# Changing a minibinder against a cathepsin propeptide inhibitor domain

The surface this binder covers is mostly helical, with a stretch of loop, and mixes leucine and phenylalanine side chains with polar and charged ones. It belongs to a cathepsin propeptide inhibitor domain-containing protein from Dryophthorinae, and the sequence used may be just one domain of it.

Target sequence: MSNLLSVDEEWANFKTKFNKSYESEEESQKRYEIFKENYHKVLEHNKKYEAGEVTSSLAINQFSDQSSDEFSSQACGLKCGLKATGLKSTAPQ

Starting binder, a helical design of 84 residues: QSSSPRAQMIINIIQTITQVYYGDEGWKQMLKKQSGDKLIDMFSPLILLADDELKKDPNPKELRKASKDLSKVLDDLKKKVASQ

The predicted pose of the binder on its target:
Amino acid sequence: MSNLLSVDEEWANFKTKFNKSYESEEESQKRYEIFKENYHKVLEHNKKYEAGEVTSSLAINQFSDQSSDEFSSQACGLKCGLKATGLKSTAPQ
Amino acid sequence: QSSSPRAQMIINIIQTITQVYYGDEGWKQMLKKQSGDKLIDMFSPLILLADDELKKDPNPKELRKASKDLSKVLDDLKKKVASQ
Repeated sequence: MSNLLSVDEEWANFKTKFNKSYESEEESQKRYEIFKENYHKVLEHNKKYEAGEVTSSLAINQFSDQSSDEFSSQACGLKCGLKATGLKSTAPQ
Repeated sequence: QSSSPRAQMIINIIQTITQVYYGDEGWKQMLKKQSGDKLIDMFSPLILLADDELKKDPNPKELRKASKDLSKVLDDLKKKVASQ
């Protein structure tokens, strides 16, 4: 039988797996639309993985309901924290 | 020629991650701050961001290299997490 889930089934699984709870129906609808975009990007990337064009596959994760702009802000914070840690961790022996 | 500001931001983030990861004790320090699963989850959407920017300019050498480097980090991190 086909194992490919509909985007709605993937959305339900995502919310359960990552304990997502949204404050309003409006926010829930916004997050659903973002999730659908990210899900399709993951599928597209994984086609490249299967073709040997990239070295790792991707999966839906806790950030899959975030827009590119929202995630970029978090990634900038991650970069800054890692950069500071790297400077200290390369300190003298 | 030069990458867009958004592409350069993505390159800078990825290069910082790969430099720290392969630096002295780097991946061990990353795992002290965050679980391996959480790091895998954070690195995956960075690859998606790079994919989006590559659609706009399919031949920026720096972005393509950065994306490939992060994919290698992601694969190595998955192996380290699975071995523990």

Nothing here is measured: every structure and outcome is a computed prediction. Each variant changes the parent, meaning the best binder so far, and is compared with it. The first parent is the starting design, which cannot be placed on the target with confidence.

## 1. Binder Leu48

On changing leucine 48 to glutamine, predicted binding is essentially unaffected. A polar amide replaces a hydrophobic side chain in helix 3, but neither design docks reliably, so there are no contacts to compare. The parent stays.

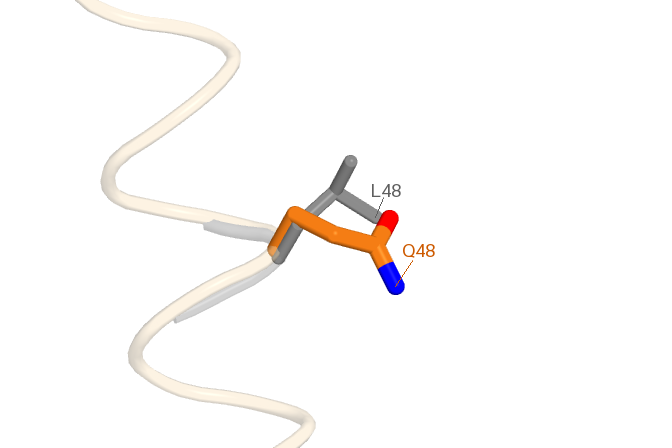
Leucine 48 to glutamine, old binder overlaid on the new pose, with the old side chain gray and the new orange; target residues, blue in close-ups, are too distant to draw. Each close-up shows one of several predicted models, with close polar atoms joined by dashes; the text goes by what most predictions agree on, which may be fewer bonds.

## 2. Binder Leu49 and Lys78

The predicted effect of leucine 49 to aspartate with lysine 78 to glutamine is negative. Helix 3 gains an acid and helix 4 loses a positive charge. Without a dependable pose the cause is unclear, and both changes are dropped.

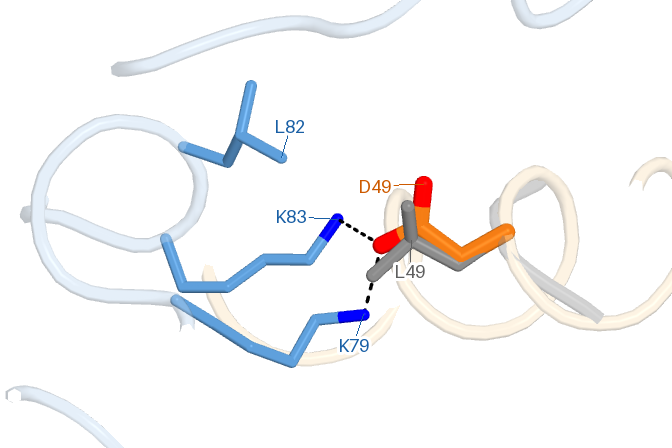
Leucine 49 to aspartate, old binder overlaid on the new pose, with target Lys79, Leu82 and Lys83.

## 3. Binder Ile13 and Leu74

With isoleucine 13 to leucine and leucine 74 to aspartate, modelled engagement of the target wanes. The helix 1 change only moves a branch, while the helix 4 change turns a hydrophobic position acidic. Placement remains uncertain, and neither can be singled out. The parent stays.

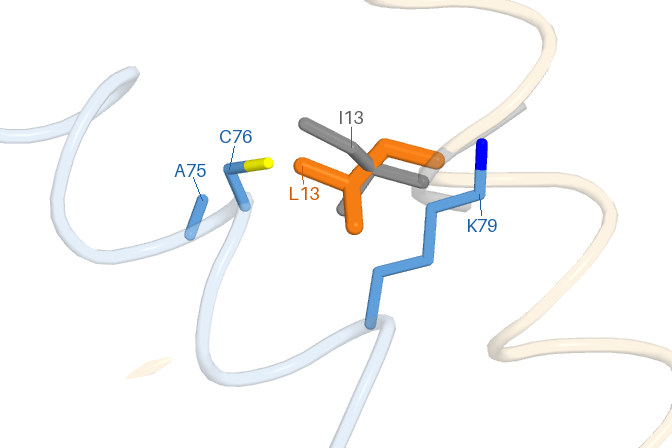
Isoleucine 13 to leucine, with target Ala75, Cys76 and Lys79.

## 4. Binder Arg6 and Met42

When you change arginine 6 to threonine and methionine 42 to tyrosine, predicted affinity falls. Helix 1 loses a long cationic side chain, and helix 3 trades a flexible one for a ring. No trustworthy contacts explain the loss, and neither change is kept.

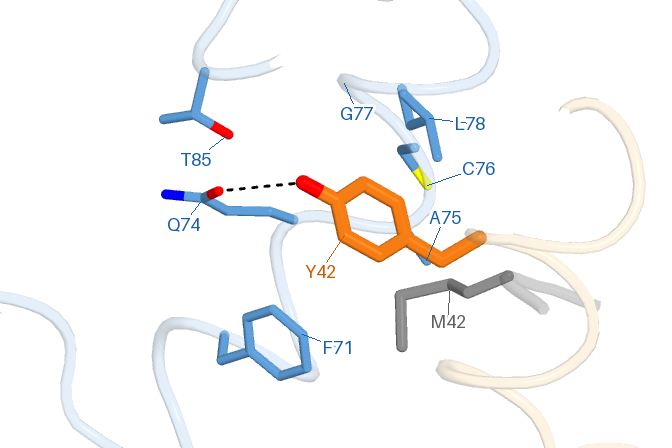
Methionine 42 to tyrosine, old binder overlaid on the new pose, with target residues including Phe71, Gln74 and Leu78.

## 5. Binder Asp52

With aspartate 52 to alanine, the binder is predicted to hold the target less tightly. Alanine generally suits a helix, so the loss may mean the acid in helix 3 is useful, though no settled pose shows how. Asp52 stays.

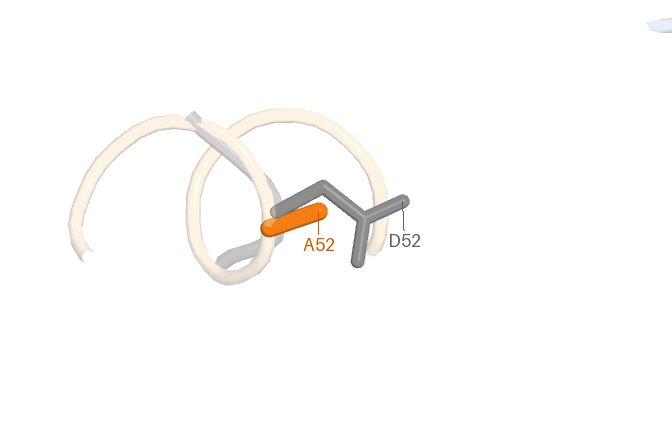
Aspartate 52 to alanine, old binder overlaid on the new pose, with no target residue near enough to draw.

## 6. Binder Asp51 and Lys78

Against the parent, the computed outcome for aspartate 51 to tyrosine with lysine 78 to methionine is a loss. Helices 3 and 4 each exchange a charge for a more hydrophobic group. The docking is too uncertain to interpret, and both are discarded.

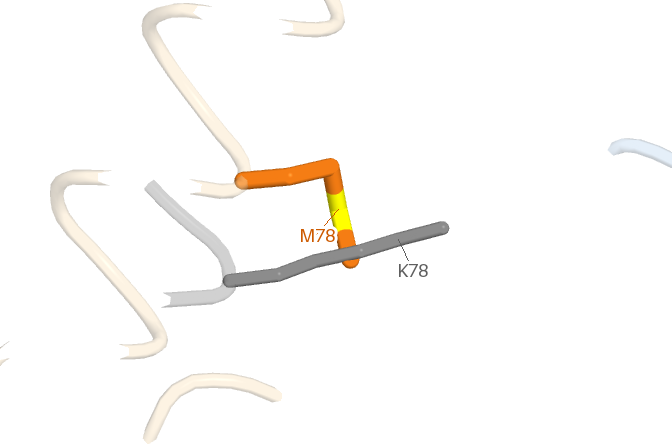
Lysine 78 to methionine, old binder overlaid on the new pose, with no target residue in drawing range.

## 7. Binder Asp75

On changing aspartate 75 to leucine, predicted binding suffers. Replacing an acid with hydrophobic surface on helix 4 still leaves the binder without a definite seat on the target. The parent stays.

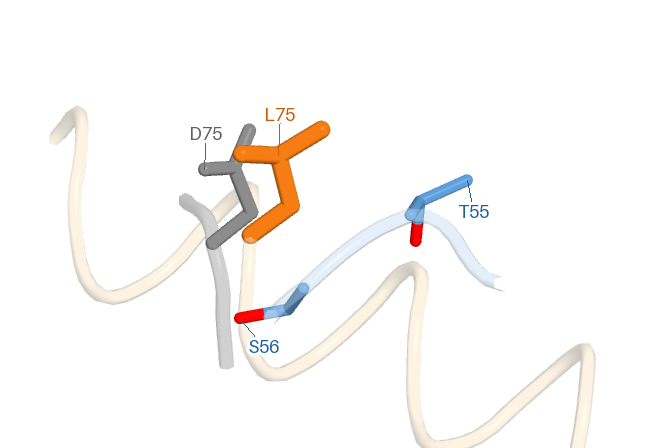
Aspartate 75 to leucine, with target Thr55 and Ser56.

## 8. Binder Asp41

The effect of aspartate 41 to tryptophan on modelled binding is negative. A small hydrogen-bond acceptor in helix 3 becomes a large aromatic group. Size or lost charge could matter, but the unresolved pose cannot separate them. Asp41 stays.

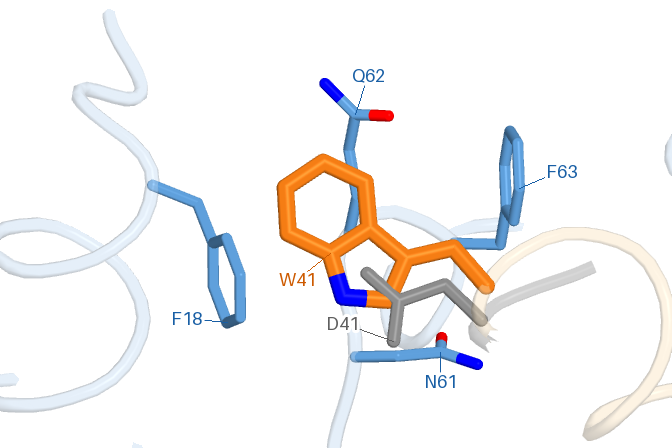
Aspartate 41 to tryptophan, with target Phe18, Asn61, Gln62 and Phe63.

## 9. Binder Leu46

Predicted engagement by the leucine 46 to isoleucine variant weakens. Isoleucine branches nearer the backbone and suits helices less well, which might trouble helix 3, although there are no reliable contacts to check. Leu46 stays.

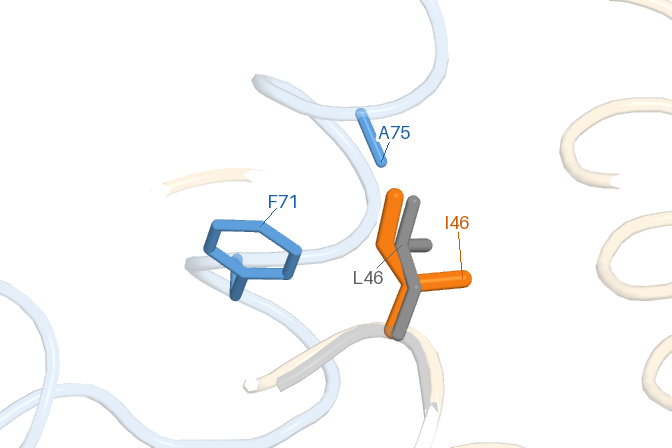
Leucine 46 to isoleucine, with target Phe71 and Ala75.

## 10. Binder Leu49 and Leu74

When you change leucine 49 to arginine and leucine 74 to methionine, expected affinity falls. The pose stays uncertain and the parent is retained. Both signs of charge at position 49 now accompany losses, hinting at a hydrophobic preference, but each comes with a helix 4 change.

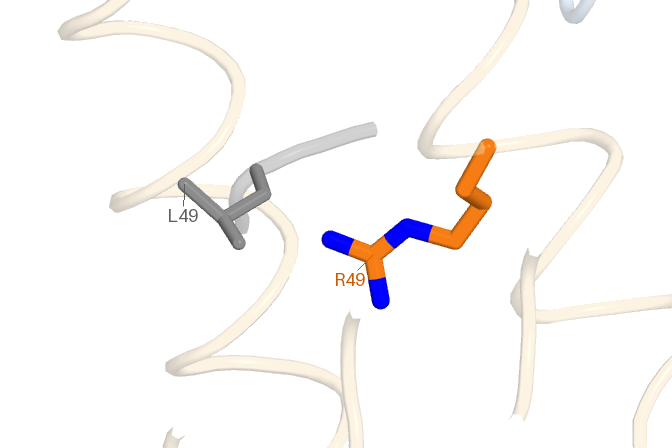
Leucine 49 to arginine, old binder overlaid on the new pose, with no target residue close enough to show.

## 11. Binder Gln29 and Ile47

With glutamine 29 to asparagine and isoleucine 47 to methionine, the modelled binder appears to bind less tightly. The helix 2 amide shortens and the helix 3 side chain loses its branch. No dependable interface accounts for the result, and both are dropped.

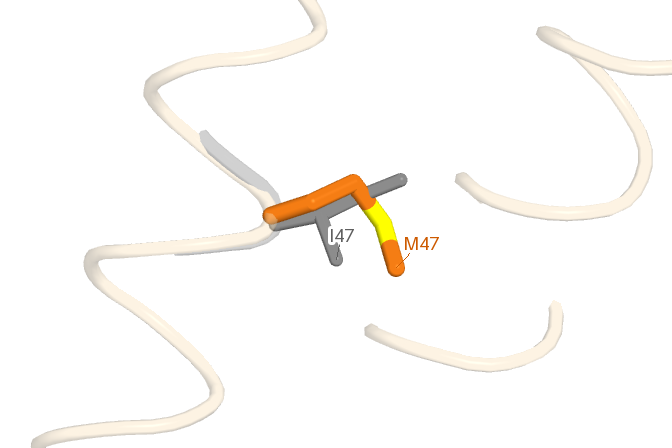
Isoleucine 47 to methionine, old binder overlaid on the new pose, with the target too distant to draw.

## 12. Binder Met42 and Ser71

Relative to the parent, the predicted outcome for methionine 42 to tryptophan with serine 71 to tyrosine is about a wash. Aromatic bulk on helices 3 and 4 does not settle the pose. The changes may be neutral or may offset each other, and neither is kept.

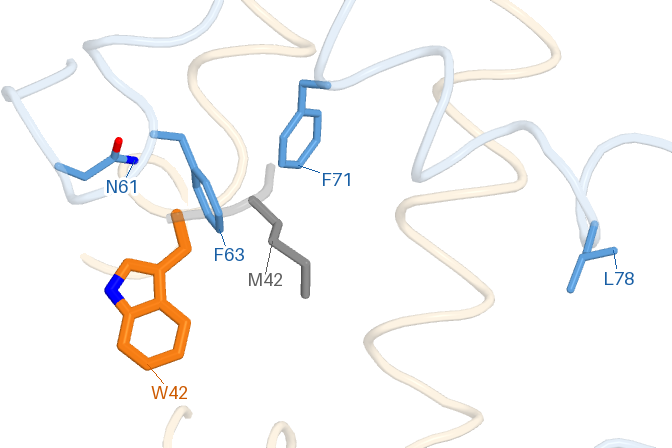
Methionine 42 to tryptophan, with target Asn61, Phe63, Phe71 and Leu78.

## 13. Binder Asp41 and Lys68

On changing aspartate 41 to glutamate and lysine 68 to arginine, computed binding suffers. Charge is conserved and placement is still doubtful. Both larger replacements for Asp41 accompany losses, so a short side chain may be preferred, though the helix 4 arginine could be responsible here. The parent stays.

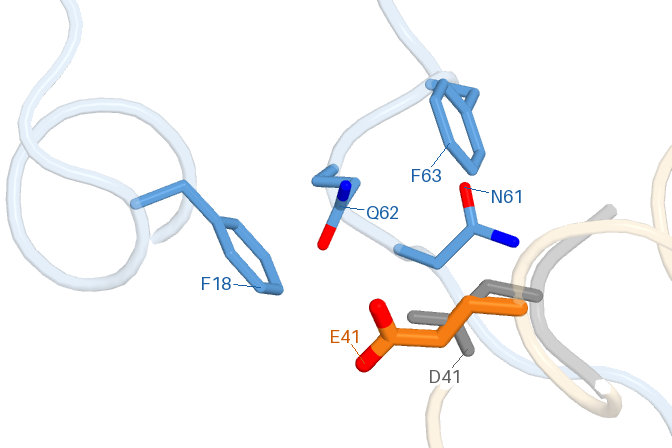
Aspartate 41 to glutamate, with target Phe18, Asn61, Gln62 and Phe63.

## 14. Binder Gln29

The effect of glutamine 29 to leucine on predicted binding is positive. Where the parent has no reliable placement, this variant rests Leu29, in helix 2, against target Thr85 and Lys88. Leucine plausibly suits the threonine methyl group and the hydrocarbon stem of the lysine better than an amide does. Made alone, this change earns the credit, and the variant becomes the parent.

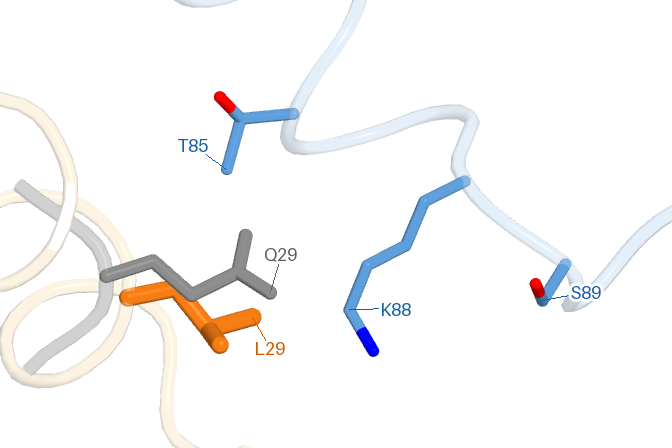
Glutamine 29 to leucine, with target Thr85, Lys88 and Ser89.

## 15. Binder Pro45 and Asp51

With proline 45 to serine and aspartate 51 to glutamate, predicted engagement intensifies greatly. Both sit in helix 3. Pro45 lies against target Phe63 and Phe71; serine keeps those contacts and adds a hydrogen bond to target Asn61. Glu51 preserves the hydrogen bond that Asp51 makes to target His45, and its longer chain also leans on that residue. Elsewhere, binder Ser71 gains hydrogen bonds to target Thr55 and the backbone of Thr55 and Ser56.

Removing proline may relax the helix, and glutamate may reach the histidine more comfortably, but their shares of the gain are unknown. Both carry forward.

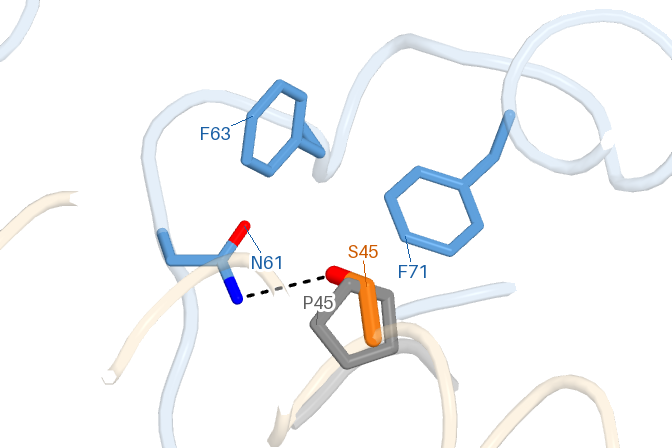
Proline 45 to serine, with target Asn61, Phe63 and Phe71.

## 16. Binder Thr16 and Ser71

When you change threonine 16 to valine and serine 71 to isoleucine, predicted affinity rises. In helix 1, Thr16 touches target Lys79, while valine, with a methyl in place of the hydroxyl, meets Lys83 as well. In helix 4, Ile71 gives up the serine's hydrogen bonds to target Thr55 and Ser56 and instead nestles against target His45, Val54, Thr55 and Ser56. The backbone of binder Lys72 also loses its hydrogen bond to target Thr55.

The added nonpolar contact seems to outweigh the lost bonds, perhaps because water can satisfy those polar groups instead. Neither change is tested alone, and both enter the parent.

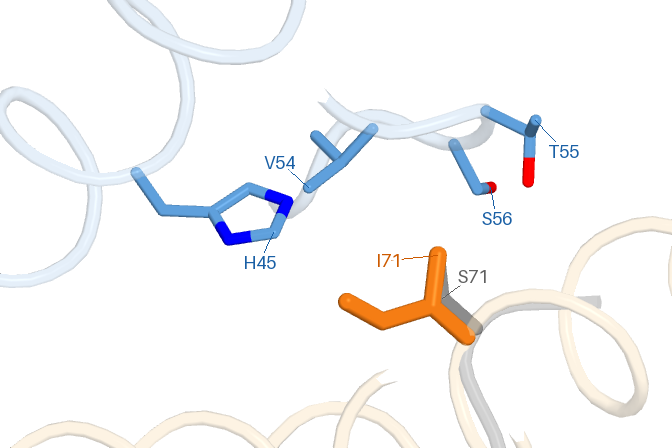
Serine 71 to isoleucine, with target His45, Val54, Thr55 and Ser56.

## 17. Binder Arg6 and Val16

With arginine 6 to leucine and valine 16 to proline, the binder is predicted to bind far less tightly. In the parent, Arg6 forms a salt bridge with target Asp69 and a hydrogen bond to Ser72, and Val16 lies against target Lys79 and Lys83. Neither replacement holds a lasting contact. Binder Asn12 also loses its bond to target Lys79, and binder Ile13 leaves target Ala75 and Cys76, although binder Met9 picks up Ala75.

Leucine cannot pair with an acid, and proline probably distorts helix 1, so either could loosen this stretch. The parent stays.

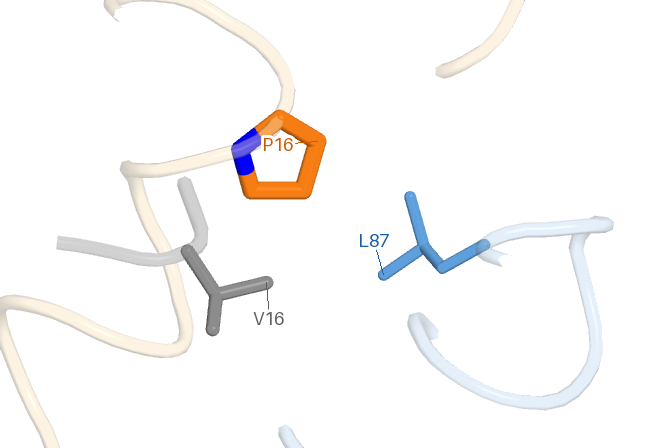
Valine 16 to proline, old binder overlaid on the new pose, with target Leu87.

## 18. Binder Ser67

Compared with the parent, the computed outcome for serine 67 to tyrosine is roughly even. Ser67, in helix 4, has no consistent target partner, and tyrosine only grazes target His45, Lys48 and Val54. Meanwhile binder Lys55 loses its salt bridge with target Glu44, and binder Ile71 slips off target His45 and Ser56. The ring may displace about as much as it adds, and it is not kept.

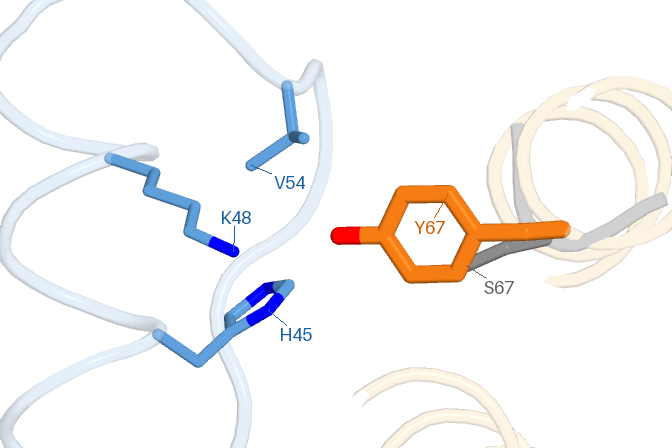
Serine 67 to tyrosine, with target His45, Lys48 and Val54.

## 19. Binder Asn12

On changing asparagine 12 to aspartate, predicted binding is about the same. The hydrogen bond from this helix 1 position to target Lys79 becomes a salt bridge. The cost of stripping water from the new charge may cancel the added attraction. Asn12 stays.

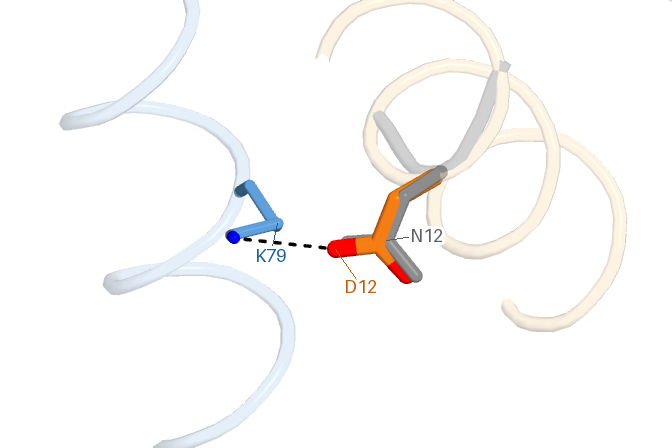
Asparagine 12 to aspartate, with target Lys79.

## The resulting design

Variant 16 is the best overall, with a confidently modelled interface and far better predicted binding than the start. It carries threonine 16 to valine, glutamine 29 to leucine, proline 45 to serine, aspartate 51 to glutamate and serine 71 to isoleucine.

Final sequence: QSSSPRAQMIINIIQVITQVYYGDEGWKLMLKKQSGDKLIDMFSSLILLAEDELKKDPNPKELRKASKDLIKVLDDLKKKVASQ

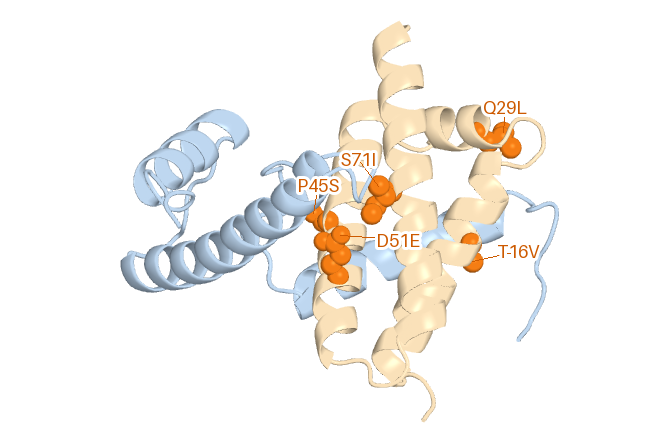
The whole final complex, target pale blue and binder pale orange, with side chains that differ from the start as orange spheres.

## What this target wants

The predictions favor a hydrophobic face on binder helix 3. Its Met42, Phe43 and Leu46 together cover target Phe63, Phe71 and Leu78, while its Ile47 and Leu48 meet target Leu58. Short polar side chains fit alongside: binder Asp41 bonds to target Asn61 and Gln62, and binder Ser45 to Asn61. Complementary charges follow, with binder Glu51, Asp52 and Lys55 pairing with target Lys48, Lys41 and Glu44, respectively.

On helix 1, the favored design has arginine at 6 for target Asp69 and either an amide or an acid at 12 for target Lys79. Nonpolar residues at 9, 13, 16, 17 and 20 run along the target from Ala75 to Lys83. Helix 4 sets nonpolar Ile71 and Leu74 against the target loop around Ser56, where binder Lys78 adds hydrogen bonds. On helix 2, Met30 and Lys33 meet target Leu82 and Thr85. Leucine is favored at 29, although it is not among the final steady contacts and may help mainly by settling the pose.

The predictions argue against tryptophan at 41, isoleucine at 46, alanine at 52 and leucine at 75. Less certainly, since these changes come in pairs, they disfavor charge at 49, replacing Arg6, Leu74 or Lys78, and proline at 16 or 45. A glancing aromatic contact, or a salt bridge that merely replaces a hydrogen bond, brings no predicted gain here.